Side-chain edits to an antibody Fv designed against NblA

The target was the phycobilisome degradation protein NblA from Oscillatoriales: MEIQGDRLSTEQLVERILLSGEVSRIDREQLKLALLNDSITEKELVLIEQVLDRVRKGLLNIVDKNSI

The starting Fv, numbered sequentially along each chain, was: VH: EVQLLESGGGLVQPGGSLRLSCAASGFTFEDYDMSWVRQAPGKGLEWVSAIIPFLDKSYYADSVKGRFTISRDNSKNTLYLQMNSLRAEDTAVYYCARGRDPYDYELGLWGRGTLVTVSS VL: QSVLTQPPSVSAAPGQKVTISCSGSSSNFGGRDVSWYQQLPGTAPKLLIYDDNKRPSGIPDRFSGSKSGTSATLGITGLQTGDEADYYCGTYLNIRQPYVFGGGTKLTVL

In silico complex, binder last:
Amino acid sequence: MEIQGDRLSTEQLVERILLSGEVSRIDREQLKLALLNDSITEKELVLIEQVLDRVRKGLLNIVDKNSI
Amino acid sequence: EVQLLESGGGLVQPGGSLRLSCAASGFTFEDYDMSWVRQAPGKGLEWVSAIIPFLDKSYYADSVKGRFTISRDNSKNTLYLQMNSLRAEDTAVYYCARGRDPYDYELGLWGRGTLVTVSS
Amino acid sequence: QSVLTQPPSVSAAPGQKVTISCSGSSSNFGGRDVSWYQQLPGTAPKLLIYDDNKRPSGIPDRFSGSKSGTSATLGITGLQTGDEADYYCGTYLNIRQPYVFGGGTKLTVL
Repeated sequence: MEIQGDRLSTEQLVERILLSGEVSRIDREQLKLALLNDSITEKELVLIEQVLDRVRKGLLNIVDKNSI
Repeated sequence: EVQLLESGGGLVQPGGSLRLSCAASGFTFEDYDMSWVRQAPGKGLEWVSAIIPFLDKSYYADSVKGRFTISRDNSKNTLYLQMNSLRAEDTAVYYCARGRDPYDYELGLWGRGTLVTVSS
Repeated sequence: QSVLTQPPSVSAAPGQKVTISCSGSSSNFGGRDVSWYQQLPGTAPKLLIYDDNKRPSGIPDRFSGSKSGTSATLGITGLQTGDEADYYCGTYLNIRQPYVFGGGTKLTVL
């Protein structure tokens, strides 16, 4: 359950991922949902691109943790 | 040893369908970007479709959207391309390609291709 | 597609050096890694250069890559007849359309 106090905007989500150096399965689902939003802004796309770039360069730890 | 082997190419009439397969071995299949890239006779490389596992998303070139469907079966280490409503301009060698590293888009491993000919 | 522009052909004699350019825009080359692919006659492409300037194992150091601004360059020194091939640049475009190749360059070794 990712409701109440743990729901992050795309900007907050990306900031947390970049600061922690970790990206969970729940984080990946939230990024996917943001990309499916027809109203996603160019700023939000750039932020998600930063996460993808770090993943591709091996600079983030991809974790299988749920619910965090 | 790491390899990709395409199959399912052949001769088909316009409007027909084909299903291409790409059998993968020697790596953790589910973690790699997988792509189909085609090359028409005497022409350059054209990216057709990809699955990007980080976001579990499939992408298509505009020329094939709505007609082609990429999919994978991780239990069989196999990538597929379902091609419907084929046109003469889809005639090409179709390559299966894998990212260089997990979650990397740079295409480090290529199969030898399978020929699709769309002709009356 | 013409997002990445390459010369259609280049030529040089054995032992010489040659460069192959790949021109993009700030929107497709800004912060993106460029890769180069070699396709020998009758064969599948293979990755020649990744991350702008790095060589996979087995690629000799006479192959080099660089990127500056909106242009990338493949360099080949000590040219051999076996280098006669088509060369393609490629890059990540964006999340919605993640892949693009240049039109390709045919290298002839005379």

All structures and effects on binding described here were computed, and none was measured.

Design 1. Heavy-chain Tyr105Glu and light-chain Arg96Ile were applied to the starting Fv, the first reference. Tyr105 (CDR-H3) had packed on target Arg56, and Arg96 (CDR-L3) had grazed target Ile40 and Leu45. The pair was predicted to destabilize binding. No reliable pose emerged, so neither edit could be singled out.

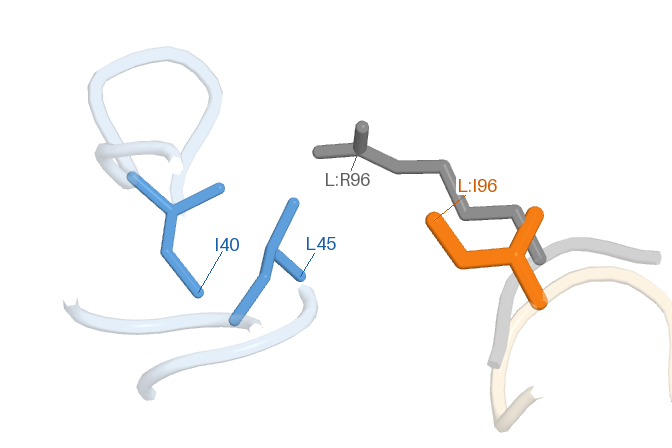
Light-chain Arg96Ile near target Ile40 and Leu45, with the old side chain gray, the new one orange and target residues blue. Each close-up shows one of several predicted models, with close polar atoms joined by dashes; a bond that most other predictions lack is treated as absent in the text.

Design 2. Heavy-chain Pro53Glu and Leu55Asn altered CDR-H2. The Pro53 backbone had hydrogen-bonded to target Arg28, and Leu55 had rested on target Leu31, Leu35 and Leu52. If these edits were adopted, the target was expected to be held far more weakly. The complex could not be modelled with confidence. A polar amide plausibly suited the leucine patch poorly, although Glu53 may also have contributed.

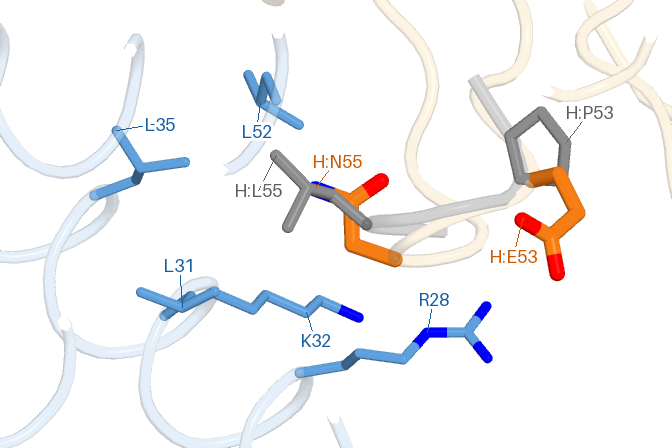
Heavy-chain Leu55Asn and Pro53Glu, laid onto the reference pose, with target Arg28, Leu31, Lys32, Leu35 and Leu52.

Design 3. Heavy-chain Tyr105Ala removed the ring that lay against target Arg56. Relative to the reference, it was predicted to bind far better, and it became the new reference. Ala105 still packed on Arg56, which gained a salt bridge with heavy-chain Asp33. Heavy-chain Ile52 replaced Leu55 on target Leu52, and heavy-chain Lys57 reached target Leu35, while light-chain Arg32 and Tyr92 lost polar contacts with target Glu49. The smaller side chain probably gave Arg56 room and let the Fv settle differently.

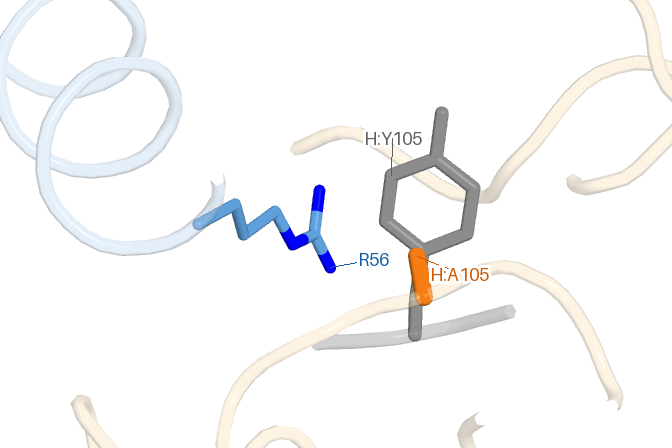
Heavy-chain Tyr105Ala beside target Arg56.

Design 4. Heavy-chain Asp104Glu was paired with light-chain Leu93Tyr. Asp104 had only brushed target Arg56, to which the Leu93 backbone was hydrogen-bonded. Computed binding strength fell far below that of the reference. Glu104 packed on Arg56, but Tyr93 lacked the backbone bond, and light-chain Ile95 lost its own to target Glu49. The larger side chains may have displaced CDR-L3, though their effects were not separated.

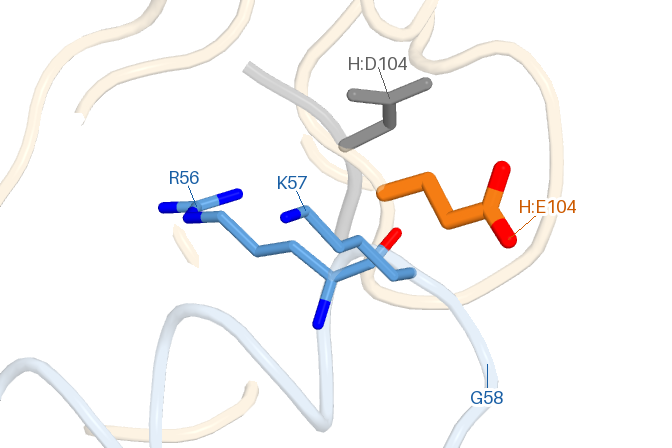
Heavy-chain Asp104Glu with target Arg56, Lys57 and Gly58.

Design 5. Light-chain Asn94Tyr replaced a small CDR-L3 residue that packed on target Glu49. The edit was predicted to be strongly destabilizing for binding. Tyr94 lay across target Leu52, Asp53 and Arg56, but light-chain Leu93 lost its backbone bond to Arg56, and light-chain Asp33 came close to the like-charged Asp53. The ring apparently added packing at the expense of the surrounding polar geometry.

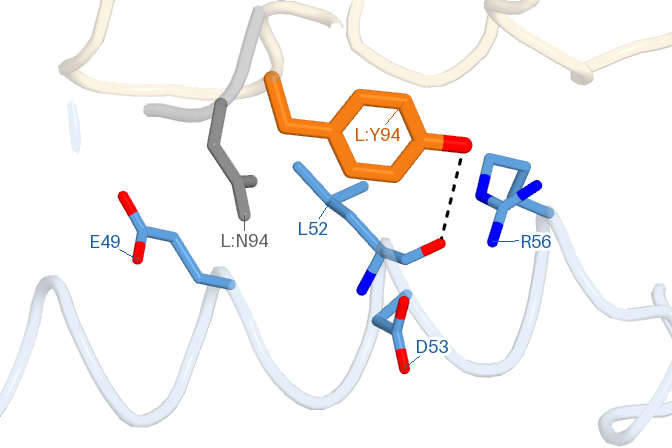
Light-chain Asn94Tyr with target Glu49, Leu52, Asp53 and Arg56.

Design 6. Heavy-chain Asp56Thr changed a residue that had formed a salt bridge with target Lys32 in the starting Fv but scarcely reached it in the reference. With this edit, the modelled hold on the target was much weaker. No dependable pose was found. So faint a contact did not explain the result, although the charge or the backbone shape favored by aspartate may have mattered.

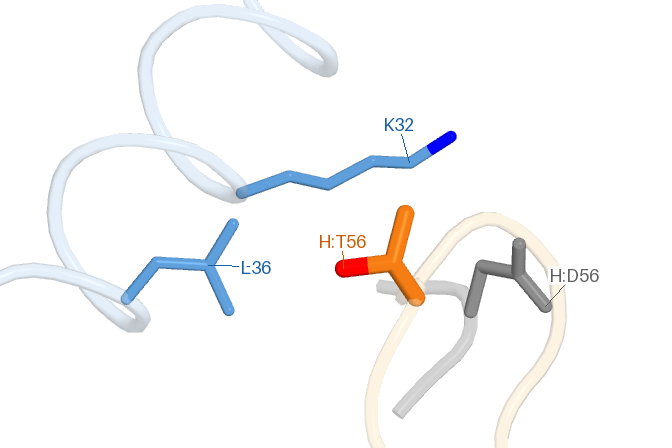
Heavy-chain Asp56Thr, laid onto the reference pose, near target Lys32 and Leu36.

Design 7. Heavy-chain Asp56Glu and Lys57Pro changed two neighbors, the first lightly touching target Lys32 and the second packed on target Leu35. Compared with the reference, the design was expected to bind far worse. Neither new residue stayed in contact with the target, although heavy-chain Tyr103 and light-chain Tyr92 gained contacts with target Arg56. Keeping the negative charge was not enough here, perhaps because glutamate was too long or proline distorted the loop.

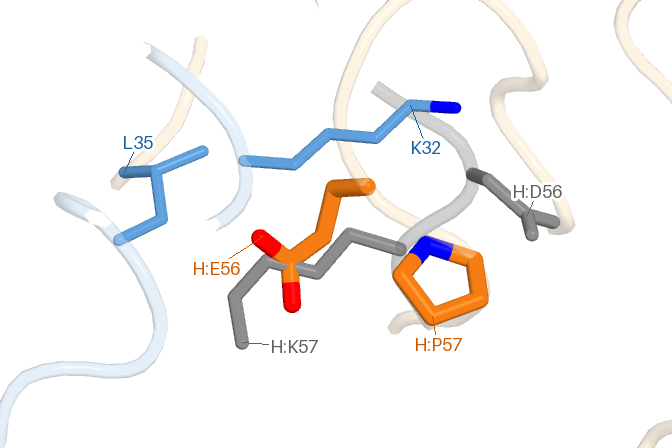
Heavy-chain Asp56Glu and Lys57Pro near target Lys32 and Leu35.

Design 8. Light-chain Gln97Lys placed a positive charge at a position in marginal contact with target Glu49. Predicted binding strength was lower than for the reference. Lys97 formed no lasting contact, and light-chain Ile95 lost its backbone bond to Glu49 while gaining packing on target Leu35. The lysine may have shifted the loop without finding an acidic partner.

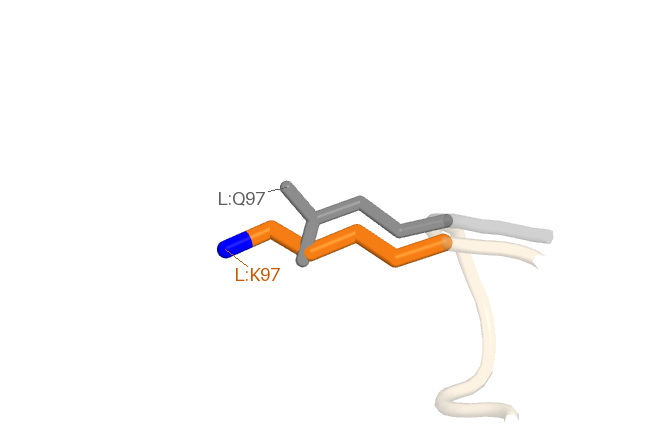
Light-chain Gln97Lys, with no target residue close enough to be drawn.

Design 9. Heavy-chain Pro53Ile was combined with light-chain Asn94Ser. Pro53 had by now only skimmed target Arg28, and Asn94 had packed on target Glu49. The pair was computed to stabilize binding and became the reference. Ile53 remained at the edge of Arg28, whereas Ser94 hydrogen-bonded to Glu49 and light-chain Ile95 gained packing on target Leu45. A small hydroxyl plausibly suited the carboxylate, but neither edit was tested alone.

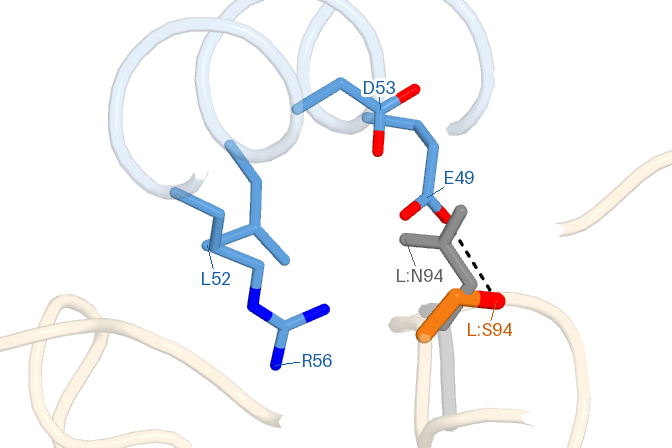
Light-chain Asn94Ser with target Glu49, Leu52, Asp53 and Arg56.

Design 10. Light-chain Ile95Val shortened a residue that packed on target Leu45, Ile48 and Glu49 and hydrogen-bonded to Glu49 through its backbone. Were it adopted, the target was predicted to be held more weakly. Val95 kept the packing and also reached target Leu35 and Leu52, but lacked the hydrogen bond. Target Arg56 lost its contact with heavy-chain Ala105 and switched its salt bridge from heavy-chain Asp33 to Asp104. Valine may have filled the site less well despite touching more residues.

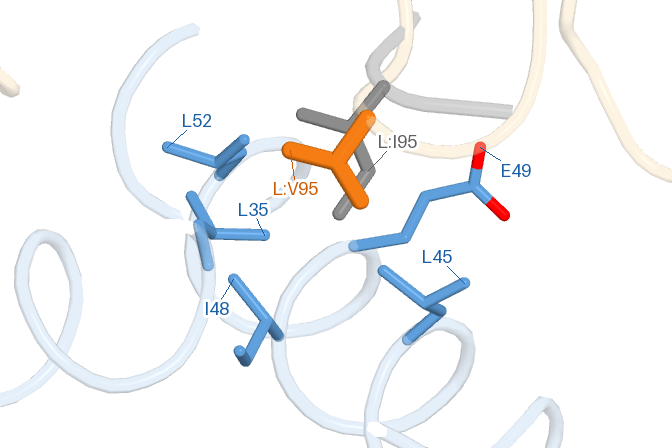
Light-chain Ile95Val among target Leu35, Leu45, Ile48, Glu49 and Leu52.

Design 11. Heavy-chain Leu55Val trimmed a side chain resting on target Leu35. Relative to the reference, it was expected to bind worse. Val55 packed on target Lys32 and Leu35, heavy-chain Asp56 formed a salt bridge with Lys32, and heavy-chain Lys57 reached target Leu36. However, target Arg56 lost its bonds to heavy-chain Asp33 and light-chain Leu93, and heavy-chain Ile52 left target Leu52. The gains around CDR-H2 apparently did not cover these losses.

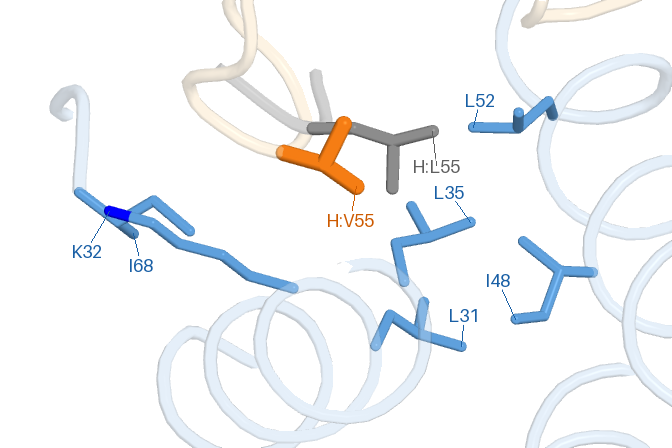
Heavy-chain Leu55Val with target Leu31, Lys32, Leu35, Ile48, Leu52 and Ile68.

Design 12. Light-chain Ile95Phe put an aromatic ring where isoleucine had met target Leu45, Ile48 and Glu49. Modelled binding strength was about level with the reference, which was retained. Phe95 packed on target Leu35, Ile48 and Leu52 without the backbone bond to Glu49, and heavy-chain Leu55 gained contacts with target Arg28 and Leu31. The larger nonpolar surface may have offset the missing bond, as valine's had not.

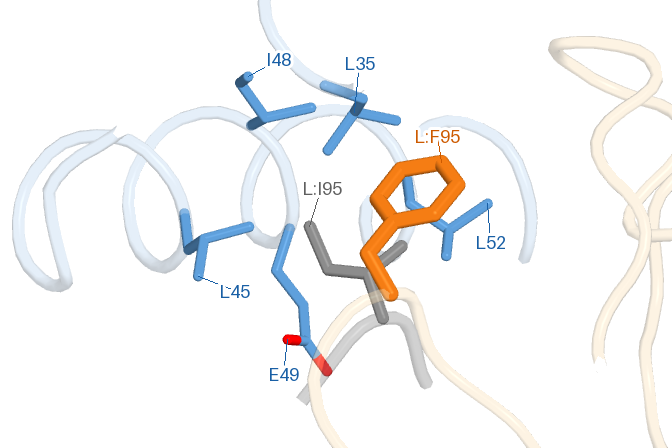
Light-chain Ile95Phe among target Leu35, Leu45, Ile48, Glu49 and Leu52.

Design 13. Heavy-chain Phe54Tyr was paired with light-chain Ser94Met. Phe54 had been enclosed by target Val23, Arg28, Leu31, Val51, Leu52, Val55 and Ile62, with a backbone bond to Arg28, and Ser94 had hydrogen-bonded to target Glu49. The prediction was a large destabilization of binding. No trustworthy pose resulted. Either edit could have been responsible, since tyrosine brought a hydroxyl to a mostly nonpolar pocket and methionine replaced a hydrogen-bond donor with bulk.

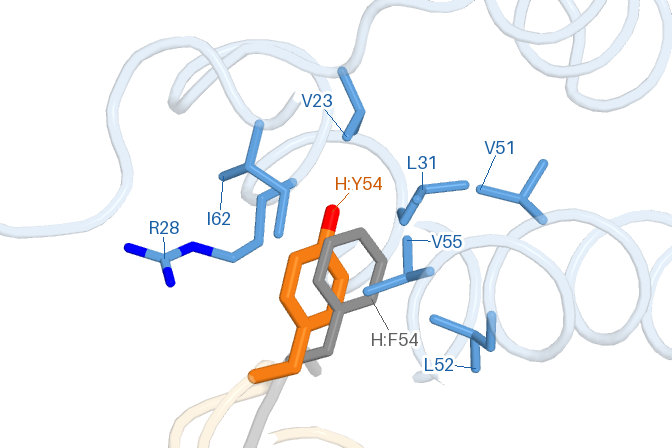
Heavy-chain Phe54Tyr with target Val23, Arg28, Leu31, Val51, Leu52, Val55 and Ile62.

Design 14. Heavy-chain Leu55Val and Lys57Leu changed two residues that both packed on target Leu35. With the pair adopted, the target was predicted to be held more tightly, and this design became the reference. Both new side chains packed on target Lys32 and Leu35, and Leu57 also covered target Leu36. Heavy-chain Asp56 made a salt bridge and a backbone bond to Lys32 and touched target Ile68. Salt bridges from heavy-chain Asp33 to target Arg56 and from light-chain Asp33 to target Lys57 were lost. Because Leu55Val alone had fared worse, Lys57Leu made the difference in this background, probably by replacing a positive charge near Lys32 with a nonpolar partner for the leucines.

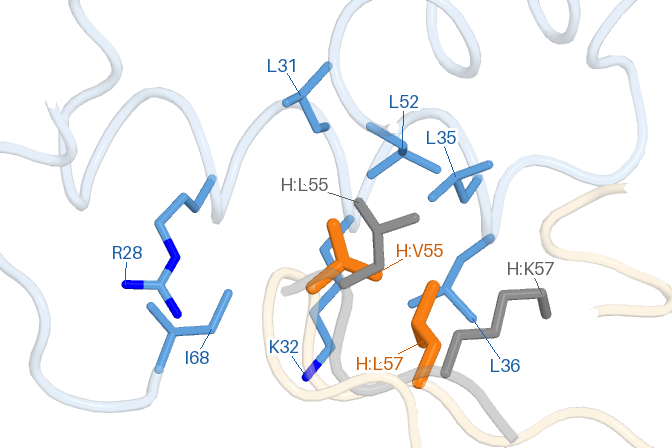
Heavy-chain Leu55Val and Lys57Leu with target Arg28, Leu31, Lys32, Leu35, Leu36, Leu52 and Ile68.

Design 15. Heavy-chain Arg100Leu and Asp104Ser removed two CDR-H3 charges, neither in sustained contact with the target. The design was expected to bind about as well as the reference, which was kept. Leu100 stayed clear of the target and Ser104 only brushed target Arg56, consistent with both positions being peripheral.

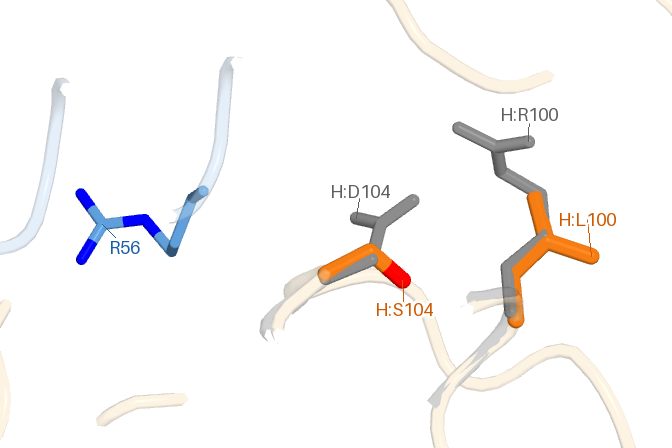
Heavy-chain Asp104Ser and Arg100Leu near target Arg56.

Design 14 was the best overall, with a confidently modelled interface and far better predicted binding than the starting Fv. It carried heavy-chain Pro53Ile, Leu55Val, Lys57Leu and Tyr105Ala, together with light-chain Asn94Ser.

Its sequence was: VH: EVQLLESGGGLVQPGGSLRLSCAASGFTFEDYDMSWVRQAPGKGLEWVSAIIIFVDLSYYADSVKGRFTISRDNSKNTLYLQMNSLRAEDTAVYYCARGRDPYDAELGLWGRGTLVTVSS VL: QSVLTQPPSVSAAPGQKVTISCSGSSSNFGGRDVSWYQQLPGTAPKLLIYDDNKRPSGIPDRFSGSKSGTSATLGITGLQTGDEADYYCGTYLSIRQPYVFGGGTKLTVL

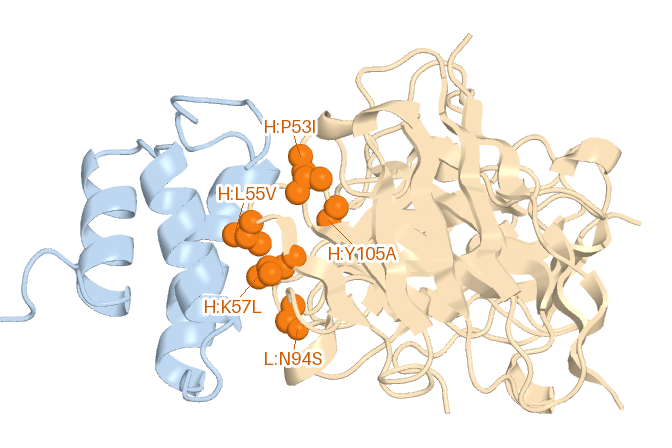
The whole final complex, with the target pale blue, the Fv pale orange and the side chains that differ from the start as orange spheres.

The predictions favored an interface carried mainly by CDR-H2 and CDR-L3. Heavy-chain Phe54 filled the pocket around target Val23, Val51, Leu52, Val55 and Ile62, with heavy-chain Tyr103 alongside and the backbone of heavy-chain residues 53 and 54 bonded to target Arg28. Target Lys32, Leu35 and Leu36 were best met by aliphatic residues at heavy-chain 55 and 57 flanking Asp56, with valine at 55 favored only alongside Leu57. Heavy-chain 105 was best kept small beside target Arg56.

On the light chain, the models favored isoleucine or phenylalanine at 95 against the target's leucines and a small polar residue at 94. In the final complex, Tyr92 hydrogen-bonded to target Glu49 and Arg56, and Arg96 paired with target Glu42. The predictions argued against bulk at light-chain 94, valine at 95, lysine at 97 and replacement of heavy-chain Asp56. With less certainty, because the edits came in pairs, they also disfavored added polarity at heavy-chain 53 to 55 and proline at 57.